# Nanobody edits against a Comamonadaceae head-tail connector protein

Target, the head-tail connector protein from Comamonadaceae: MITSLDLARRYCRASTSDDVLLTLLVEAAEGLAEKFLNRKVFADQVALDAALADGTAGDSPMVANAQFRAAVLEMVSDRYDKRGDQPTPAAMTRAERILWTDRVGLGV

Starting nanobody, numbered sequentially along the chain: QVKLEESGGGSVQAGGSLRLSCAASGHIYGILLMGWFRQVPGKEREGVARIITSSGTTWYADSVRDRFTISQDNAKNTVYLQMNSLKLEDTAIYYCTLYERERGSPYGYRQVWGQGTQVTVSS

Computed backbone of the complex, before any changes:
């Protein structure tokens, strides 16, 4: 997990009784963000260096920034508040706009 | 953009040695890692050796551990692969690679590949 559970709990104003749900929502949102970015994202430089050494960093690795975490939290809070199985279209659009400038591999 | 130029490939008998070189040139914004992959026709490209340029930390595939040594000359942005005790199974195209920082991004990197150099080991 790249986005901390504590940050997600605070952002959603949730209790620790929701930690299993929030973990699933964060992991799902991070997967959607990575798919949209078309790149592997690492929590910090230490995690990236380990993946580089292991050969698992992919073609265009990235260290997570505030924009990545903000986009994840947009999707997590939307699903948490609405109890949906996916983010609403509006939440997805906001997340994608946040991520847009870090996106790779779209015909360039 | 960074360009990679491999040299040192060729033909050698089993048990012999070769030394590959790879020099990075051009507009270099920061190199995080340099290394070598190899590919046998009909198989997927596999990692051989890598070095993190700042720390000197190395990694080797199990199939080449204790036979191959990766080293660097940071003043020349060059890495070397010393290949000893070569086996028939080491026959492949060897590709140099690096990860460089993306222009205008403190967070993103991209992998750059050389054109490859043939290593052929014969009995």
């Amino acid at each position: 997990m790249i986005t901390s559970l504590d940050l997600a709990r605070r952002y959603c104003r949730a209790s620790t009784s929701d930690d299993v749900l929030l973990t699933l929502l964060v992991e799902a949102a991070e997967g959607l963000a990575e798919k949209f970015l078309n790149r592997k994202v690492f929590a910090d430089q230490v995690a990236l260096d380990a993946a580089l050494a292991d050969g698992t960093a992919g073609d265009s690795p990235m260290v997570a920034n505030a924009q990545f975490r903000a986009a994840v939290l947009e999707m997590v809070s939307d699903r948490y508040d609405k109890r949906g199985d996916q983010p609403t279209p509006a939440a997805m659009t906001r997340a994608e706009r946040i991520l847009w400038t870090d996106r790779v591999g779209l015909g360039v | 953009q960074v360009k990679l130029e491999e040299s040192g490939g060729g033909s050698v008998q089993a048990g012999g040695s070769l030394r590959l070189s790879c020099a990075a040139s051009g507009h270099i914004y920061g190199i995080l890692l340099m290394g070598w992959f190899r590919q046998v026709p009909g198989k997927e490209r596999e990692g051989v050796a890598r070095i993190i340029t700042s720390s000197g930390t190395t990694w080797y595939a199990d199939s080449v551990r204790d036979r191959f040594t990766i080293s660097q000359d940071n003043a020349k942005n060059t890495v070397y692969l010393q290949m000893n005790s070569l086996k028939l199974e080491d026959t492949a195209i060897y590709y140099c690679t690096l990860y460089e920082r993306e222009r205008g991004s403190p967070y993103g990197y991209r992998q750059v590949w050389g054109q490859g150099t043939q290593v052929t080991v014969s009995s």

All structures and binding outcomes were computed, and none was tested experimentally.

## Round 1: E102T

Introduced into the starting binder, E102T was a predicted setback for binding. In CDR3, E102 had formed a salt bridge with target R39, and the threonine variant could not be placed reliably on the target. Threonine is shorter and uncharged, so loss of the charge pair was a plausible cause.

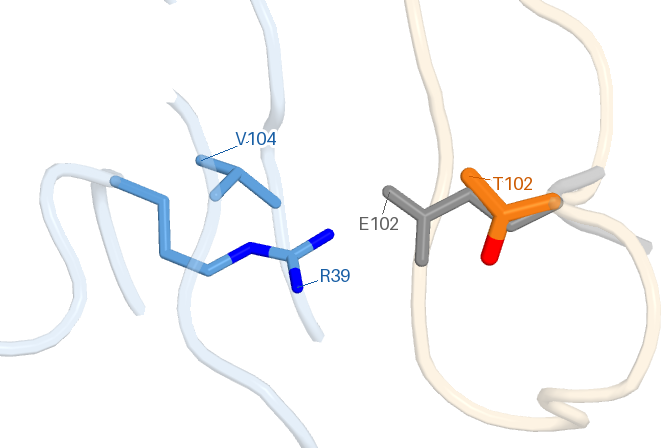
E102T near target R39 and V104, with the old side chain in gray, the new one in orange and target residues in blue. Dashes in these pictures mark polar contacts in a single prediction; the description keeps to bonds found in a majority of the models.

## Round 2: R50E

R50E was predicted to impair binding severely. In CDR2, R50 had hydrogen-bonded to the backbone of target L52 and A53, whereas the glutamate variant had no dependable binding arrangement. Arginine can donate hydrogen bonds to backbone carbonyls, a role that a negatively charged carboxylate cannot fill.

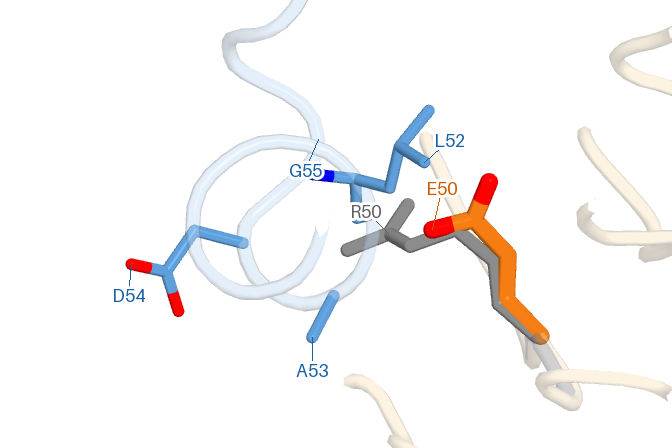
R50E beside target L52, A53, D54 and G55, with the variant superimposed on the earlier pose.

## Round 3: R50T

The complex bearing R50T was expected to be looser than that of the running best, and its geometry was uncertain. Threonine brought no negative charge, but it was presumably too short to reach the target backbone at L52 and A53 as arginine had.

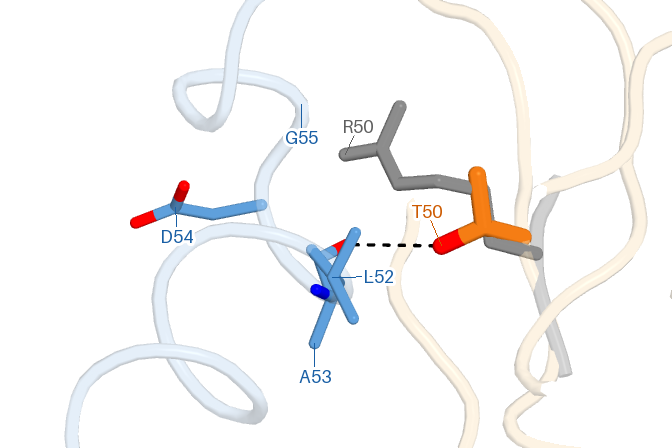
R50T with target L52, A53, D54 and G55.

## Round 4: Y99Q

Y99Q was a major predicted setback. In CDR3, Y99 had packed against target L52, A57 and P61 and hydrogen-bonded to the backbone of G58. With glutamine, no convincing complex emerged. An amide can still form hydrogen bonds, so the result suggested that the flat aromatic ring mattered here.

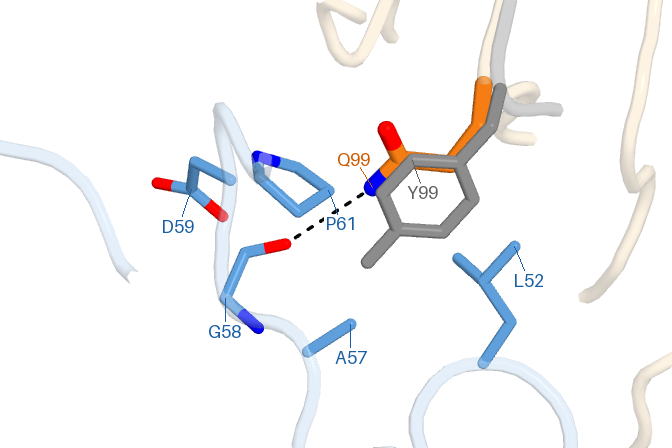
Y99Q with target L52, A57, G58, D59 and P61.

## Round 5: I52L

I52L was predicted to improve binding, and it was carried forward. The binder's I52, in CDR2, had only grazed target D49, whereas leucine packed against both D49 and the target's own L52. Leucine branches one carbon farther from the backbone than isoleucine, which may have brought its bulk closer to the target helix without changing size or polarity.

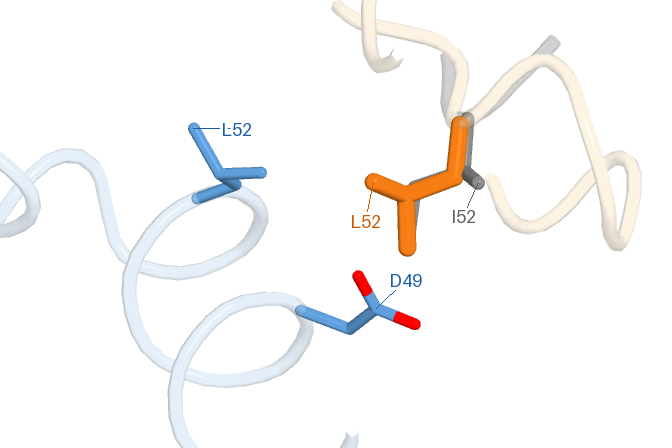
I52L with target D49 and L52.

## Round 6: L33I

The complex bearing L33I was computed to be far looser than that of the running best. At this CDR1 position, leucine and isoleucine both packed against target L52, so the contacts did not explain the loss. Branching next to the backbone may have fitted this site poorly.

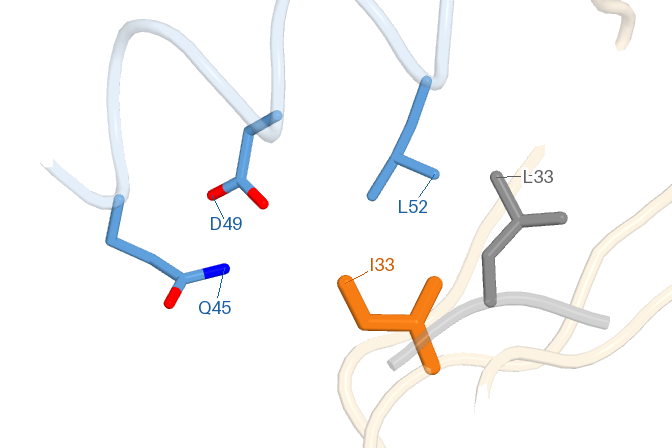
L33I with target Q45, D49 and L52.

## Round 7: W59V

Introduced into the I52L binder, W59V was a predicted improvement and joined the running best. W59, on the CDR2 side, had by then made only marginal contact with target A53. Valine packed against that alanine, and the binder's L52 gained contact with it too. Replacing the bulky indole may have let this part of the binder settle closer to the helix.

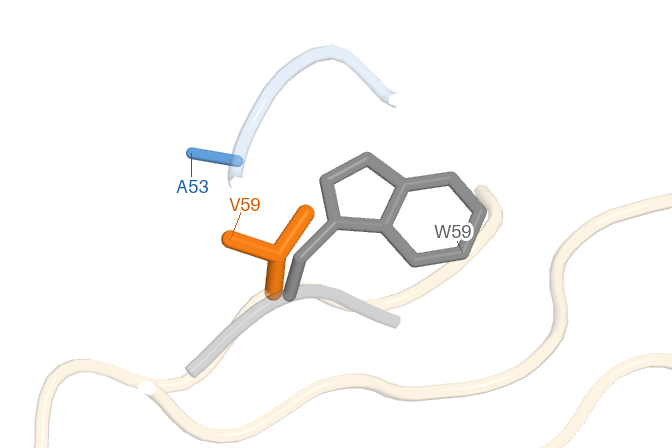
W59V with target A53.

## Round 8: Y99K

Y99K was expected to weaken binding greatly. The lysine variant had no reliable placement to replace the contacts of tyrosine with target L52, A57, G58 and P61. A flexible, charged chain was presumably a poor substitute for a ring against this largely nonpolar patch.

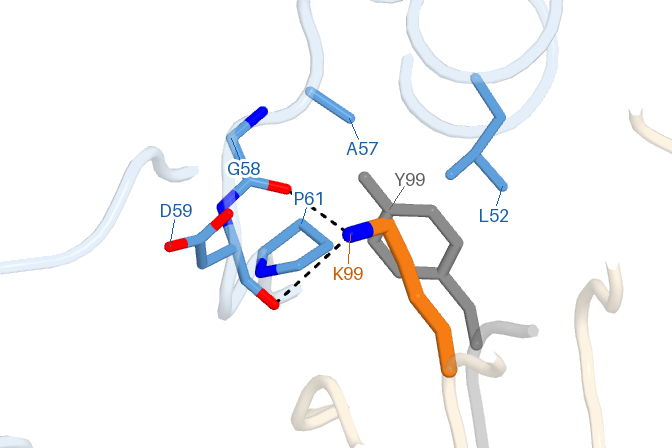
Y99K with target L52, A57, G58, D59 and P61.

## Round 9: R50V

The complex bearing R50V was predicted to be much looser than that of the running best. The binder adopted a different pose, with V50 against target V20 and T23, outside the original site. In the running best at this stage, R50 only brushed target residues L52 to G55, so its direct contacts did not account for so large a loss.

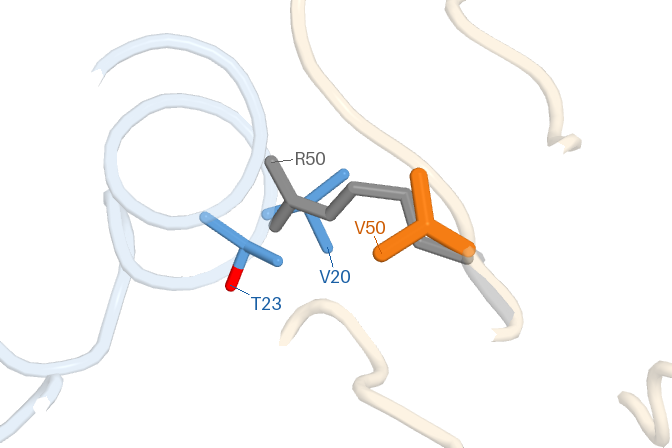
R50V with target V20 and T23, with the old binder superimposed on the new pose.

## Round 10: L33Q

L33Q was a predicted setback for binding. Glutamine packed against target L52, as leucine had. Its polar amide may have been a less suitable partner for that hydrophobic side chain, although polarity could not explain the earlier loss with isoleucine.

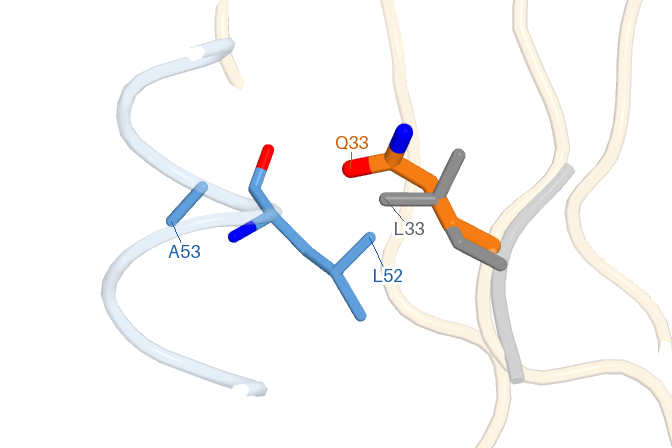
L33Q with target L52 and A53.

## Round 11: Y107R

Y107R was predicted to impair binding. In CDR3, Y107 had made a backbone-to-backbone hydrogen bond with target V63 and packed against N65. Arginine kept both, and added packing on V63 and a hydrogen bond to the backbone of A64. The extra contacts left the loss unexplained, though ordering a flexible, charged side chain may have cost more than they returned.

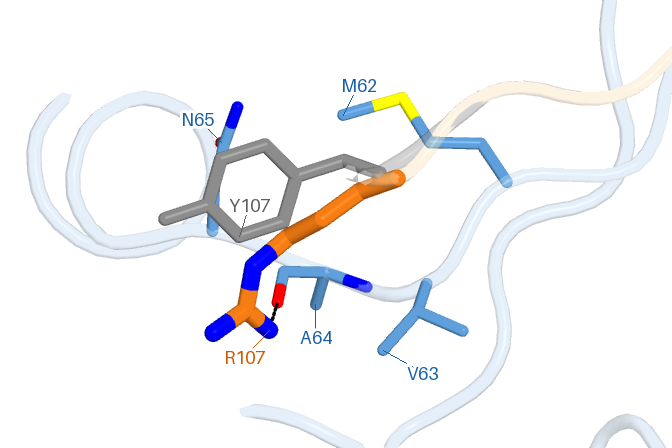
Y107R with target M62, V63, A64 and N65.

## Round 12: L33R

The complex bearing L33R was expected to be far looser than that of the running best. Arginine retained the packing on target L52 and added a hydrogen bond to its backbone, while binder Y99 gained contact with target G58. These gains gave no reason for the loss. Together with the isoleucine and glutamine variants, the result suggested that position 33 needed both the shape and the nonpolar character of leucine.

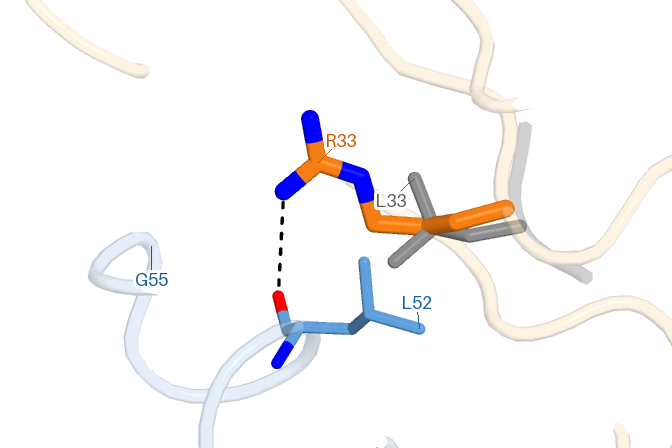
L33R with target L52 and G55.

## Round 13: Y99H

Y99H was a predicted setback, though a milder one than Y99Q or Y99K. Histidine kept the packing on target L52 and P61 and the hydrogen bond to the G58 backbone, but lost A57. The binder's L52 also traded its contacts with target D49 and A53 for one with target L52. The smaller ring appeared to fill only part of the role of tyrosine.

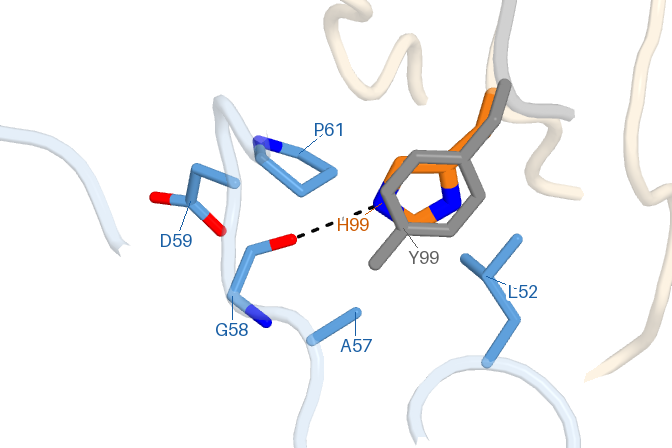
Y99H with target L52, A57, G58, D59 and P61.

## Round 14: G108P

G108P was predicted to impair binding severely. In CDR3, G108 had been in slight contact with target R39, P61 and M62, and the proline variant yielded no trustworthy complex. Proline restricts the backbone, and it may have distorted the segment in which binder Y107 and Y109 hydrogen-bonded to the target's main chain.

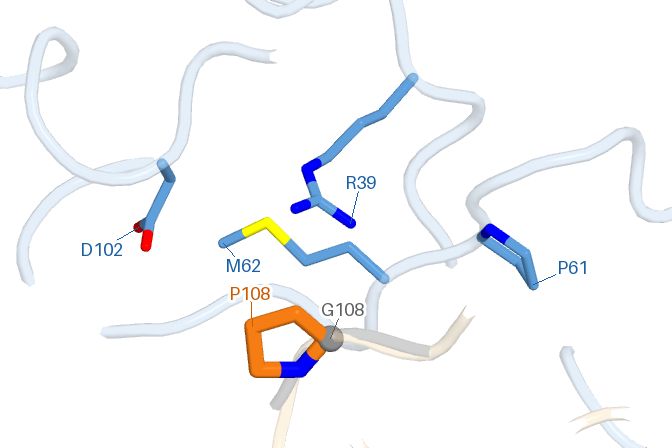
G108P with target R39, P61, M62 and D102.

## Round 15: Y99L

The complex bearing Y99L was computed to be much looser than that of the running best, and its arrangement was unresolved. Leucine could offer a nonpolar surface to target L52, A57 and P61, but no side-chain hydrogen bond to G58. Across the substitutions at this position, the pattern suggested a need for an aromatic ring bearing a hydrogen-bond donor.

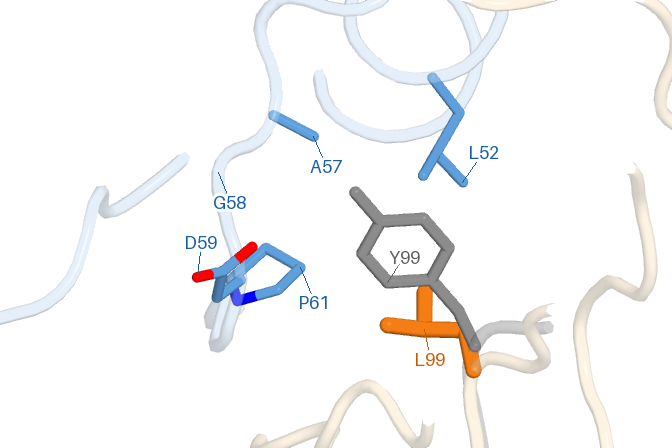
Y99L with target L52, A57, G58, D59 and P61.

## Round 16: G108L

Introduced into the running best, G108L was a predicted improvement and was retained. Where glycine had scarcely reached the target, leucine packed against R39, M62 and D102, and binder Y107 gained packing on target V63. Leucine probably filled vacant space beside the methionine and the aliphatic parts of the charged residues, without the backbone constraint of proline.

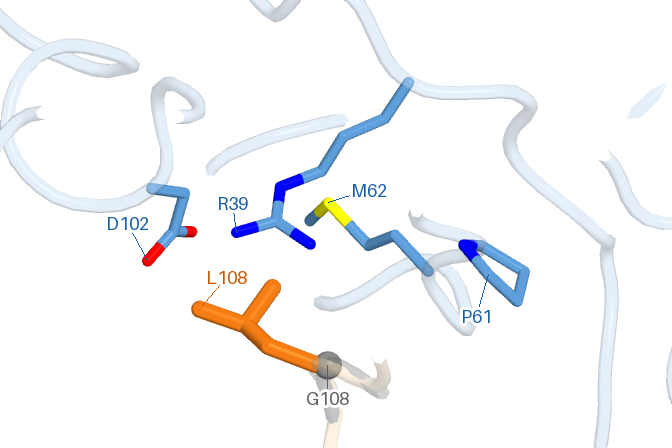
G108L with target R39, P61, M62 and D102.

## Round 17: Y109H

Y109H was expected to make essentially no difference to binding and was not carried forward. Like tyrosine, histidine at this CDR3 position packed against target L48 and P61 and used its backbone to hydrogen-bond with R39 and the main chain of P61. The hydrogen bond to target Q45 disappeared, as did the contact between binder L32 and target L48. The ring packing and backbone bonds therefore seemed to matter more than the link to Q45.

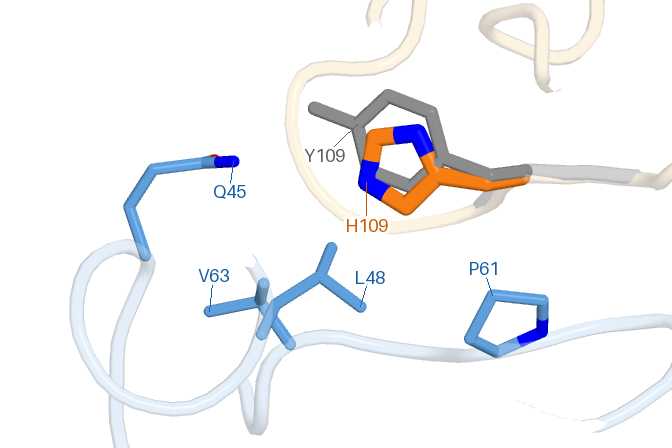
Y109H with target Q45, L48, P61 and V63.

## Round 18: R50Y

The complex bearing R50Y was predicted to be far looser than that of the running best. In the running best, R50 again hydrogen-bonded to the backbone of target L52 and A53, while the tyrosine variant could not be positioned with confidence. A rigid, neutral ring presumably could not reproduce the flexible reach and positive charge of arginine near the end of the target helix.

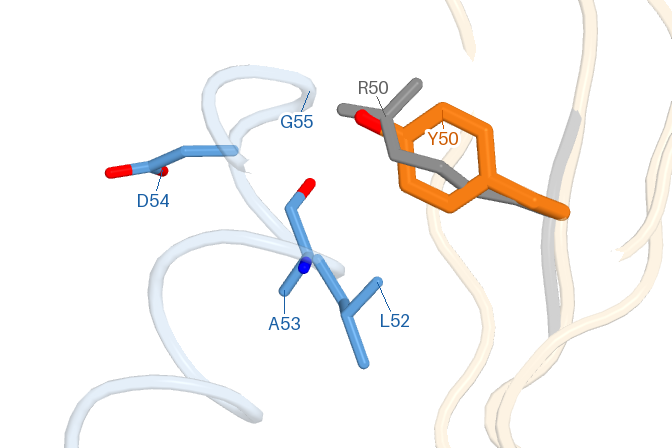
R50Y beside target L52, A53, D54 and G55, with the variant superimposed on the earlier pose.

## The final design and the target's preferences

The best design overall carried I52L + W59V + G108L. It was predicted to bind far better than the starting nanobody, and its interface was modeled with confidence.

Final sequence: QVKLEESGGGSVQAGGSLRLSCAASGHIYGILLMGWFRQVPGKEREGVARILTSSGTTVYADSVRDRFTISQDNAKNTVYLQMNSLKLEDTAIYYCTLYERERGSPYLYRQVWGQGTQVTVSS

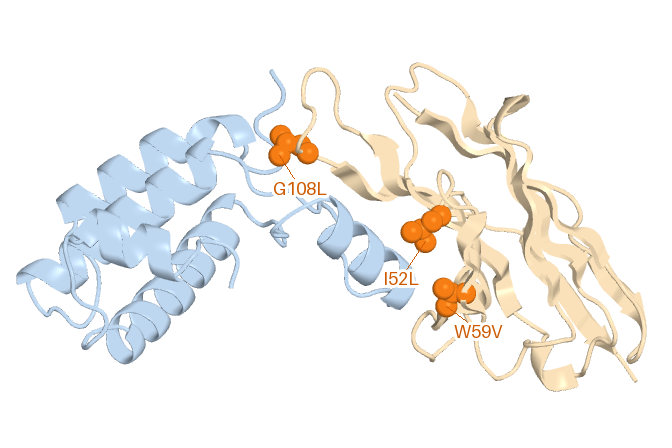
The final complex, with the target in pale blue, the binder in pale orange and the side chains changed by I52L + W59V + G108L as orange spheres.

The predictions favored nonpolar packing along the target helix from L48 to A53. Binder L32 and L33 covered target L52, with L32 also reaching L48. Leucine at binder position 52 and a compact valine at 59 packed around target A53. Arginine was preferred over every alternative tried at binder position 50, where it bonded to the target backbone at L52 and A53.

Along the following target loop, the predictions favored tyrosine at binder position 99, against A57, G58 and P61. Binder Y107, Y109 and Q111 paired with the main chain of target V63, P61 and D59, respectively, and position 109 accepted either tyrosine or histidine. Near target R39, the preferred binder residues were glutamate at 102 for the salt bridge and leucine at 108 for packing.

The predictions disfavored replacing binder R50 or Y99, removing the charge at 102, or placing proline at 108. They also disfavored isoleucine, glutamine or arginine at 33 and arginine at 107, even where these added hydrogen bonds. Every predicted gain came from fitting an aliphatic side chain to a position that had made little contact with the target.